We started with a 92-residue minibinder set against a YopX protein domain-containing protein from Gemella. Every structure and outcome here was computed, and none was measured.

The target sequence: MKYRAWLTNKFMMVNVDKVHFDTGVISYHTGIAAPKRSKCYKLMKSTGEYDSNGDEIYEGDILTDEGSFNHESWDYGIVECDDEEEFYINWKLEDYYEPLVNSDNYVIAGNVYKDSYLLEE

The starting design: SMSAEELERQLEAIQAQFRMLNDLLYLVMRMRFRVRIRSEEAGAGDEDSEDLAALERTLDRLSREIQRRLSRLQEQEDALEEELEEEEEEEQ

Structure prediction before any mutation:
Amino acid sequence: MKYRAWLTNKFMMVNVDKVHFDTGVISYHTGIAAPKRSKCYKLMKSTGEYDSNGDEIYEGDILTDEGSFNHESWDYGIVECDDEEEFYINWKLEDYYEPLVNSDNYVIAGNVYKDSYLLEE
Amino acid sequence: SMSAEELERQLEAIQAQFRMLNDLLYLVMRMRFRVRIRSEEAGAGDEDSEDLAALERTLDRLSREIQRRLSRLQEQEDALEEELEEEEEEEQ
Repeated sequence: MKYRAWLTNKFMMVNVDKVHFDTGVISYHTGIAAPKRSKCYKLMKSTGEYDSNGDEIYEGDILTDEGSFNHESWDYGIVECDDEEEFYINWKLEDYYEPLVNSDNYVIAGNVYKDSYLLEE
Repeated sequence: SMSAEELERQLEAIQAQFRMLNDLLYLVMRMRFRVRIRSEEAGAGDEDSEDLAALERTLDRLSREIQRRLSRLQEQEDALEEELEEEEEEEQ
């Protein structure tokens, strides 16, 4: 399982090298420095799906339809994971969920940790 | 060479700068988003359209400058963390 993590104490996103589920510690690295460890994070699971730009979609990403911003119904959807490890899009304005399929119809606009302003009214 | 205590103090200062720059970046990105919405509402040919486009370009440039500064700060943190790790290994 591939993960990214939002480091809650550093306000930054990292690619996770290893998750130690028994201790709750993650390992990551930045550049050429020695591996670092953290207990202060939020995990984002990889969905295995890719957006229209070929970028991998993670849990907590915010998606949008490339053509929808010019309409009153411009919407953002949060990528969420259910208890059965299935990924859904939670569309905010239309207020509904749908399975994450045909992901190449969407663009990653941000994520809920770094770009919460996209979800404001 | 610096002591572990001095290295930790410098890392704390770097963390404070990360927080400030990320807070500023968030504000700039939020403003850019709101400018883009106003630009779409105004539509082509509106009197304000060029002013809004110019403002968006300015906010884009500012966000890129902040991101470059964050990258440089990350490099400084990496170097200090590597030095701290070496200092701790030598004490063993």

The binder met the target with two helices. On the first, R19 and N22 engaged target F11, while Y26, M29, R30 and F33 gathered around target Y117. Binder R30 and R34 formed salt bridges with target E120, and F33, R36 and E40 lay against target F69. On the second helix, Q74 rested on target M12 and T30, while E77, D78 and E81 paired with the target lysines K10 and K36.

## Trial 1

When Q15A, R36L and Q74N were introduced, the predicted complex was weaker. Q15 had grazed target K10, R36 had leaned on target F69, and Q74 had reached target M12 and T30. The shorter asparagine may have fallen short, but the variant could not be placed reliably.

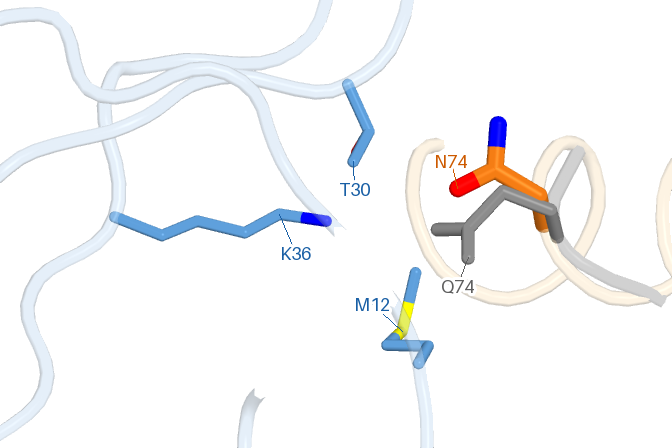
Q74N is overlaid on the earlier pose, with the old side chain gray, the new one orange, and target M12, T30 and K36 blue. Throughout, dashed lines are the polar contacts of just the one model drawn; only those that persist from model to model count as bonds in the text.

## Trial 2

With R19N, R34Y and I37V in place, the binder was predicted to underperform the working design, still our starting sequence. Its position was uncertain. I37 had lacked a steady partner, so the likelier cost was replacing the arginines that met target F11 and E120.

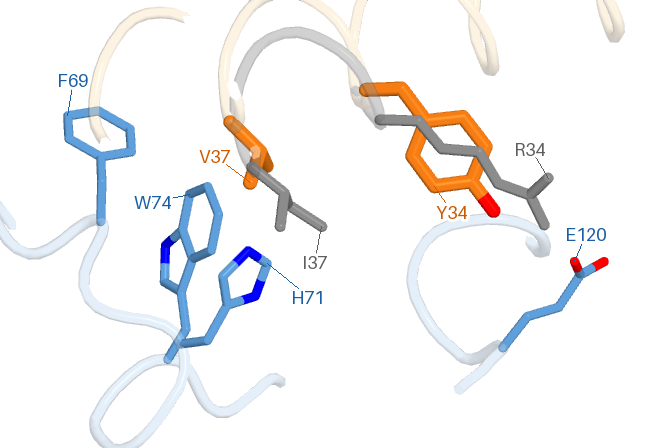
I37V and R34Y are shown with target F69, H71, W74 and E120.

## Trial 3

Versus the working design, the F33V, I37V and E40V variant was probably the weaker binder, as modelled. F33 had nestled among target F69, Y76, Y117 and L118. Valine was plausibly too small for that patch, though no dependable arrangement emerged.

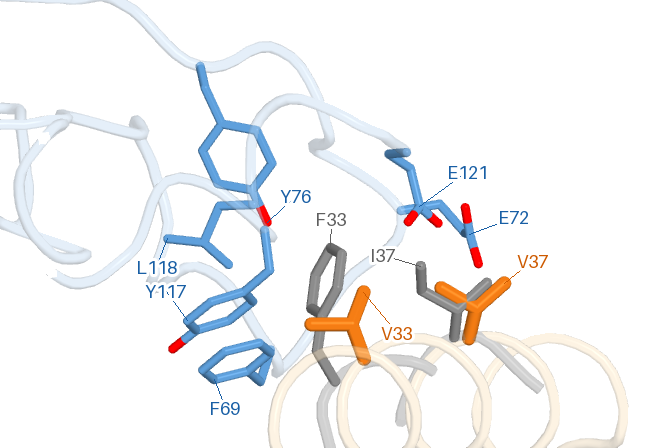
F33V and I37V appear with target F69, Y76, Y117 and L118.

## Trial 4

The bottom line on R30I, F33Y and E81D was poorer predicted binding. Isoleucine removed a charge facing target E120, tyrosine added a hydroxyl at the aromatic patch, and aspartate shortened the reach toward target K36. With the placement unresolved, any could have contributed.

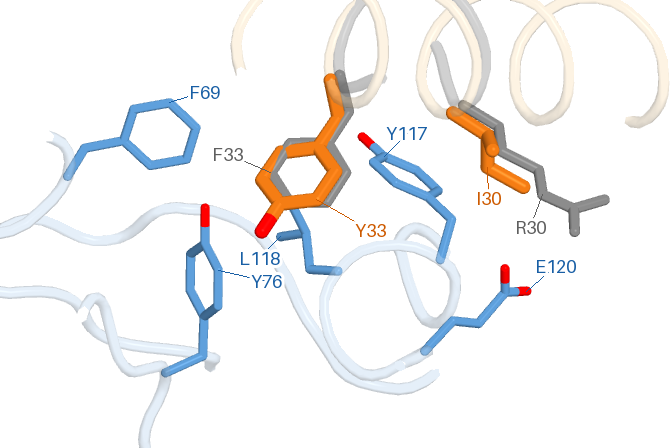
F33Y and R30I are laid onto the earlier pose beside target F69, Y76, Y117 and E120.

## Trial 5

When N22I, E77Q and E81Y went in, the modelled complex weakened and had no clear geometry. N22 had hydrogen-bonded to the backbone of target F11, and the glutamates had paired with target K10 and K36. Removing two acids beside those lysines may have been costly.

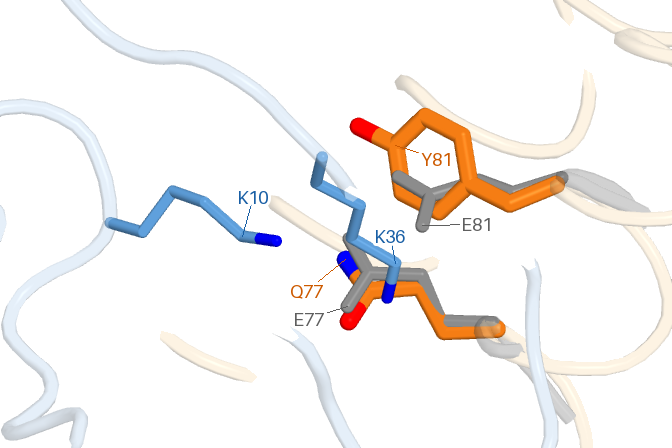
E77Q and E81Y are superimposed on the earlier pose near target K10 and K36.

## Trial 6

With Y26Q alone, the binder fell behind the working design in the prediction. The tyrosine had lain against target Y117 and hydrogen-bonded to its backbone and to target S116 and E120. Glutamine was polar but had no ring, and apparently could not substitute. Its own contacts remained uncertain.

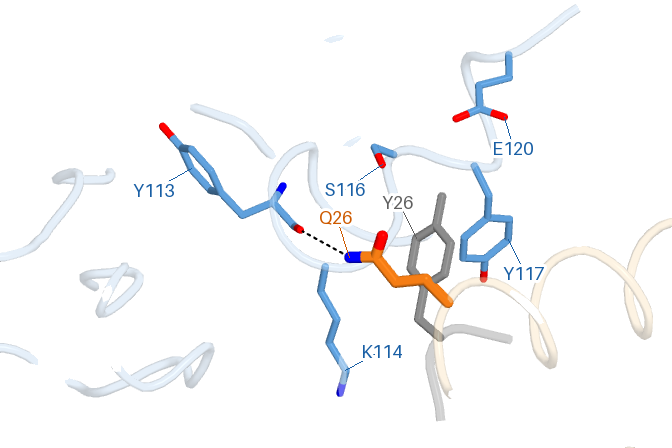
Y26Q is shown with target S116, Y117 and E120.

## Trial 7

Against the working design, the Q15M, R19E and N22E variant was expected to bind more weakly. It had no trustworthy placement. R19 and N22 had both met target F11, and two carboxylates probably made poor neighbours for that nonpolar ring.

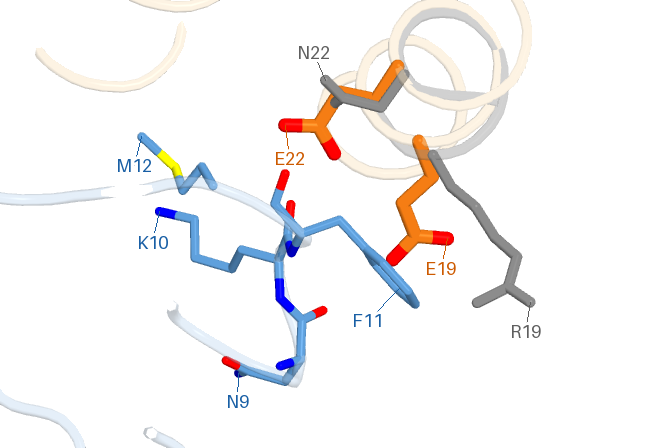
N22E and R19E are overlaid on the earlier pose beside target N9, K10, F11 and M12.

## Trial 8

For F33H, R36Q and E40H, the verdict was improved predicted binding, and this became the working design. H33 kept the phenylalanine's contacts with target Y76, Y117 and L118 but left target F69, which Q36 now only brushed. H40 still lay against target F69, adding a hydrogen bond to its backbone and contact with target W74.

Elsewhere, binder E81 gained a salt bridge to target K10, and binder Q74 left target T30. Compact, polar rings may have suited this aromatic surface, but no single mutation could take the credit.

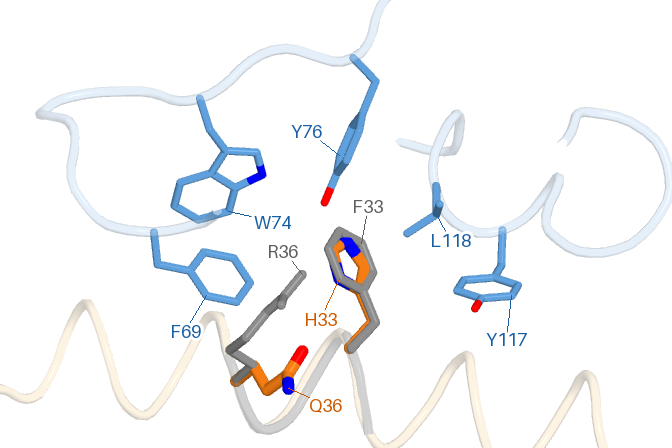
F33H and R36Q appear with target F69, W74, Y76, Y117 and L118.

## Trial 9

When Y26F was introduced, the predicted complex was tighter, and the mutation was kept. Phenylalanine stayed against target Y117 while giving up the tyrosine's hydrogen bonds, and binder H40 stopped resting on target F69. Taken with Y26Q, this suggested that the ring mattered more than the hydroxyl, whose bonds may not have repaid the cost of shedding water.

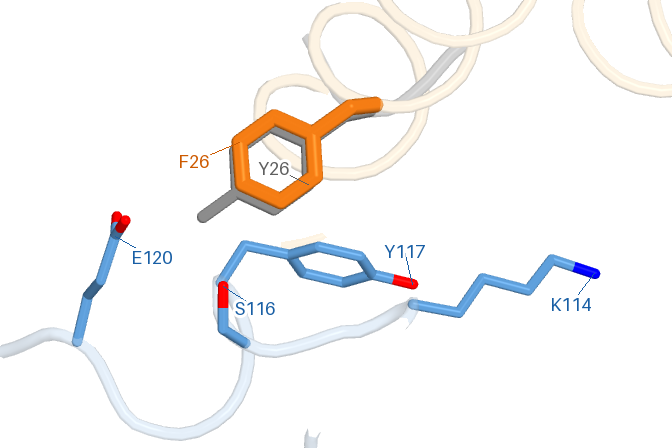
Y26F is shown beside target K114, S116, Y117 and E120.

## Trial 10

With F18Y, F26D and Q36V in place, the binder was predicted to fall far below the working design, with no settled position. F18 and Q36 had only skimmed the target. Suspicion therefore fell on D26, a small charged residue replacing the ring against target Y117.

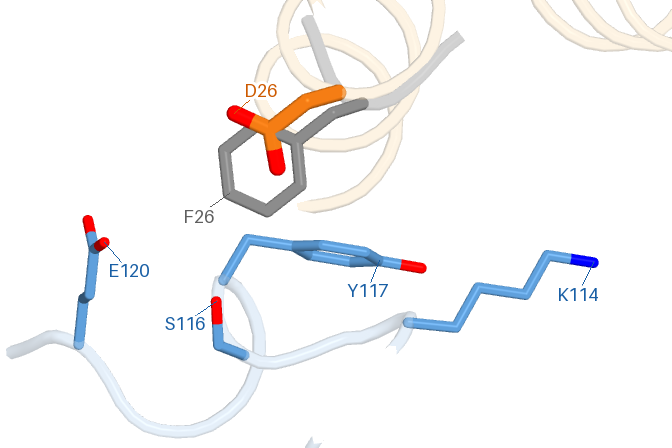
F26D appears with target K114, S116, Y117 and E120.

## Trial 11

Versus the working design, the F18L, M20E and I37L variant was computed to be the stronger binder, and it was carried forward. F18 had grazed target K10, whereas L18 settled against target F11, perhaps fitting more easily. Position 20 had no steady contact either way, and L37 lost the isoleucine's contact with target W74.

The second helix's contacts shifted too. Q74 gained a hydrogen bond to the backbone of target K10. D78 traded its bond to target T30 for a salt bridge with target K10 and contact with target K36, which lost its bridge to binder E81.

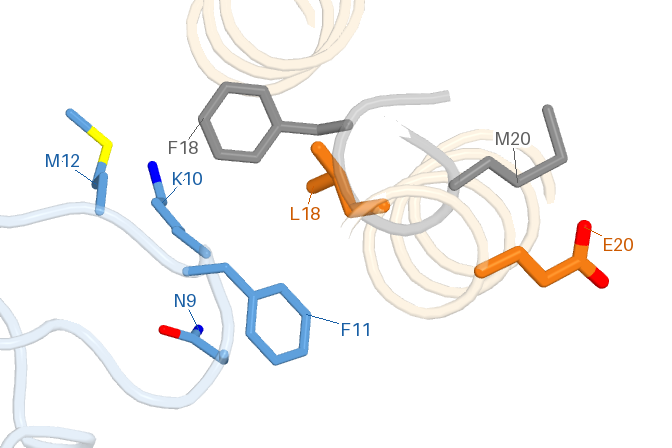
F18L and M20E are shown with target N9, K10, F11 and M12.

## Trial 12

The bottom line on L18F, E77L and E81D was much poorer predicted binding. L18 had met target F11, while both glutamates had engaged target K10. Restoring the bulky ring, removing one acid and shortening another may all have hurt, but the model was too uncertain to say.

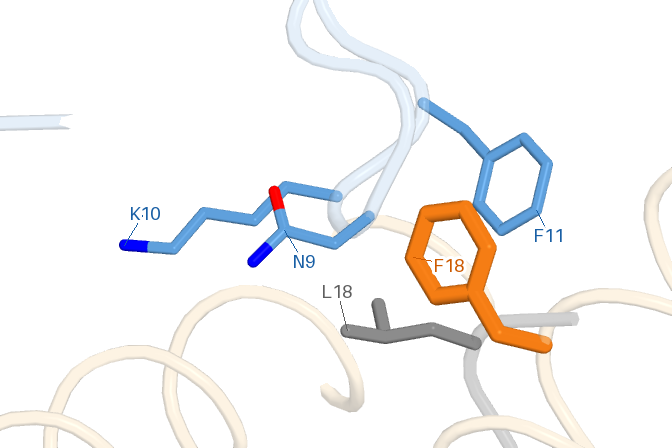
L18F appears beside target N9, K10 and F11.

## Trial 13

When R30K, E81K and E82D were introduced, the computed complex was weaker. K30 stayed against target Y117 but lost the arginine's salt bridge to target E120. K81 put a positive charge near target K10, probably turning attraction into repulsion, and binder E77 also slipped off that lysine. D82 gave up only a faint contact with target K36.

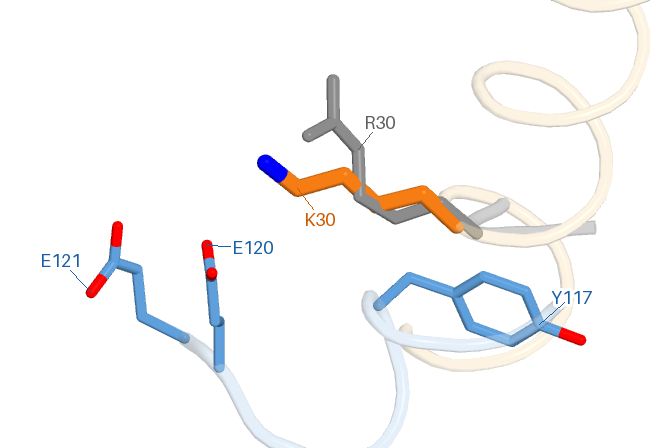
R30K is shown with target Y117, E120 and E121.

## Trial 14

With N22W, M29V and D78Y, the binder trailed the working design by a wide predicted margin and could not be positioned reliably. Tryptophan may have crowded target F11, and valine may have missed target Y117, which methionine had reached. Tyrosine also removed an acid between target K10 and K36.

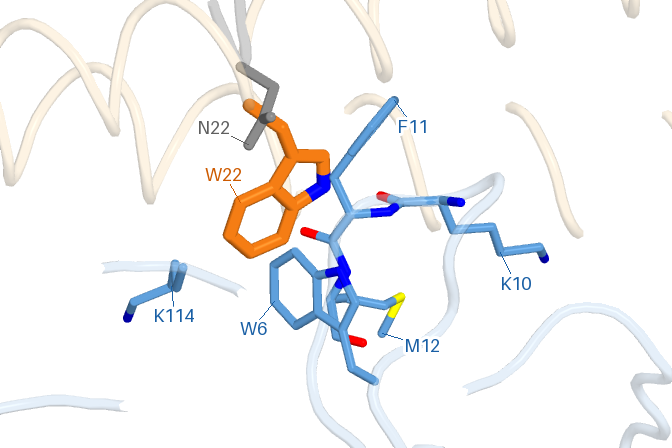
N22W is laid onto the earlier pose near target W6, K10, F11 and M12.

## Trial 15

Compared with the working design, the H40L, Q74H and E77Q variant was predicted to bind about equally well, and it was not adopted. L40 reached target W74, where the histidine had made no steady contact. H74 kept target M12 and the backbone bond to target K10 but lost the one to target F11. Q77 still rested on target K10. Gains and losses may have cancelled.

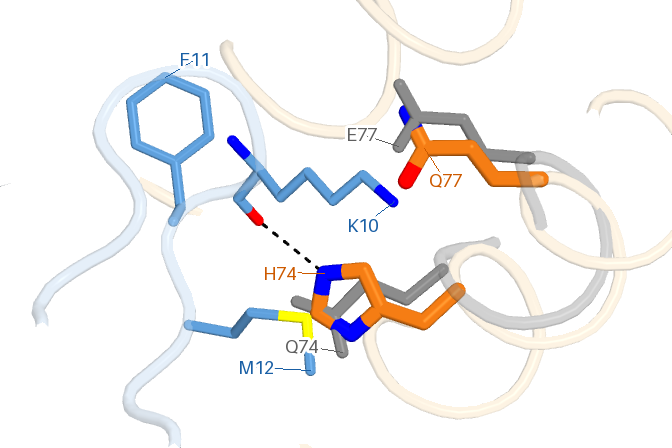
Q74H and E77Q appear with target K10, F11 and M12.

## Trial 16

For E5P, Q15E and R34K, the result was improved predicted binding, and all three were kept. Position 15, previously without a steady partner, now touched and hydrogen-bonded to target N9. Position 5 stayed out of contact, and K34 lost only a glancing touch on target E120. Binder L18 also gained target K10, and binder E81 recovered its bridge to target K36. E15 was the plausible contributor, though it was never tested alone.

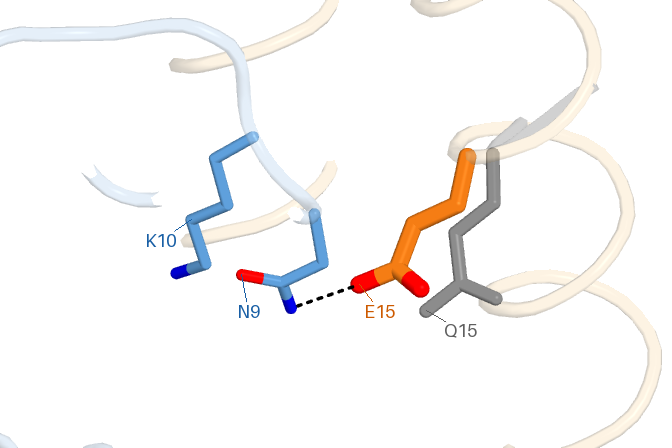
Q15E is shown beside target N9 and K10.

## Trial 17

When L18E, Q74F and D78A went in, the predicted complex was far weaker. E18 lost the leucine's hold on target K10 and F11. F74 lay on target M12 and T30 but could not make glutamine's hydrogen bonds. A78 gave up the salt bridge to target K10 and the bond to target T30, and binder E15 left target N9. A new bridge from binder E77 to target K10 apparently could not compensate.

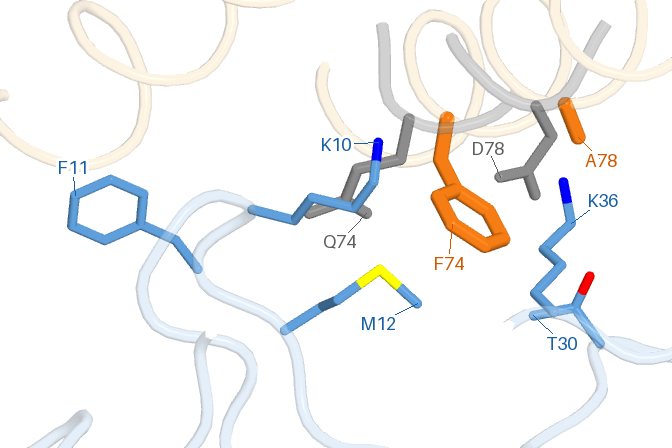
Q74F and D78A appear with target K10, F11, M12, T30 and K36.

## Trial 18

With M29W, H40M and E77Y in place, the binder was expected to underperform the working design. W29 kept target Y117 and added target K114, M40 stayed on target W74, and Y77 kept target K10 while bonding to target N9. However, binder E15 lost its own bond to that asparagine, binder H33 left target Y76, and binder E81 lost its bridge to target K36. The larger rings may have gained contacts at their neighbours' expense.

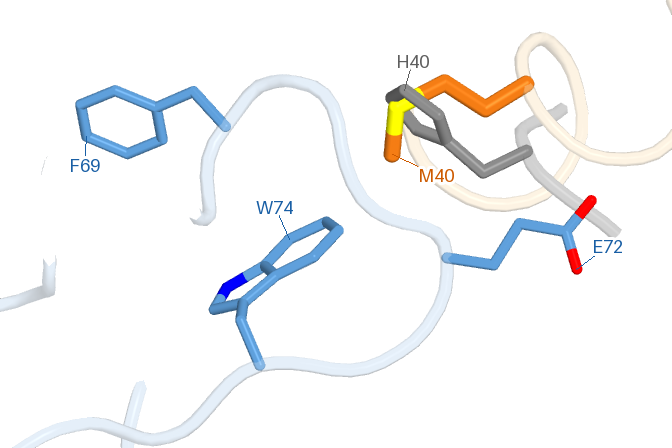
H40M is shown with target F69, E72 and W74.

## What this target wanted

The best design came from trial 16 and was predicted to bind far better than the start. It carried E5P, Q15E, F18L, M20E, Y26F, F33H, R34K, R36Q, I37L and E40H.

Its sequence: SMSAPELERQLEAIEAQLRELNDLLFLVMRMRHKVQLRSHEAGAGDEDSEDLAALERTLDRLSREIQRRLSRLQEQEDALEEELEEEEEEEQ

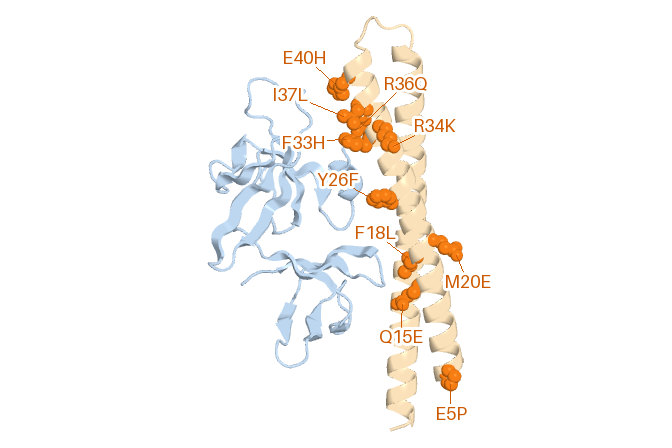
The final complex shows the target in pale blue and the binder in pale orange, with side chains changed from the start as orange spheres.

So what did the predictions favor? Around target Y117, they favored a nonpolar ring at binder position 26, methionine at 29, a compact ring at 33, and arginine at 30 reaching target E120. Binder L37 and H40 met target W74, though those contacts came and went. At the target's N9 to M12 stretch, the preferred binder offered glutamate at 15, leucine at 18, R19 and N22 against target F11, and a side chain at 74 able to hydrogen-bond to backbone. Acids at binder positions 78 and 81 complemented target K10 and K36.

Most mutations came in groups, so the cautions were largely inferences. The predictions disfavored losing the ring at 26 or 33, putting acids against target F11, stripping or reversing the charges at 78 and 81, and adding bulk that disturbed neighbouring contacts.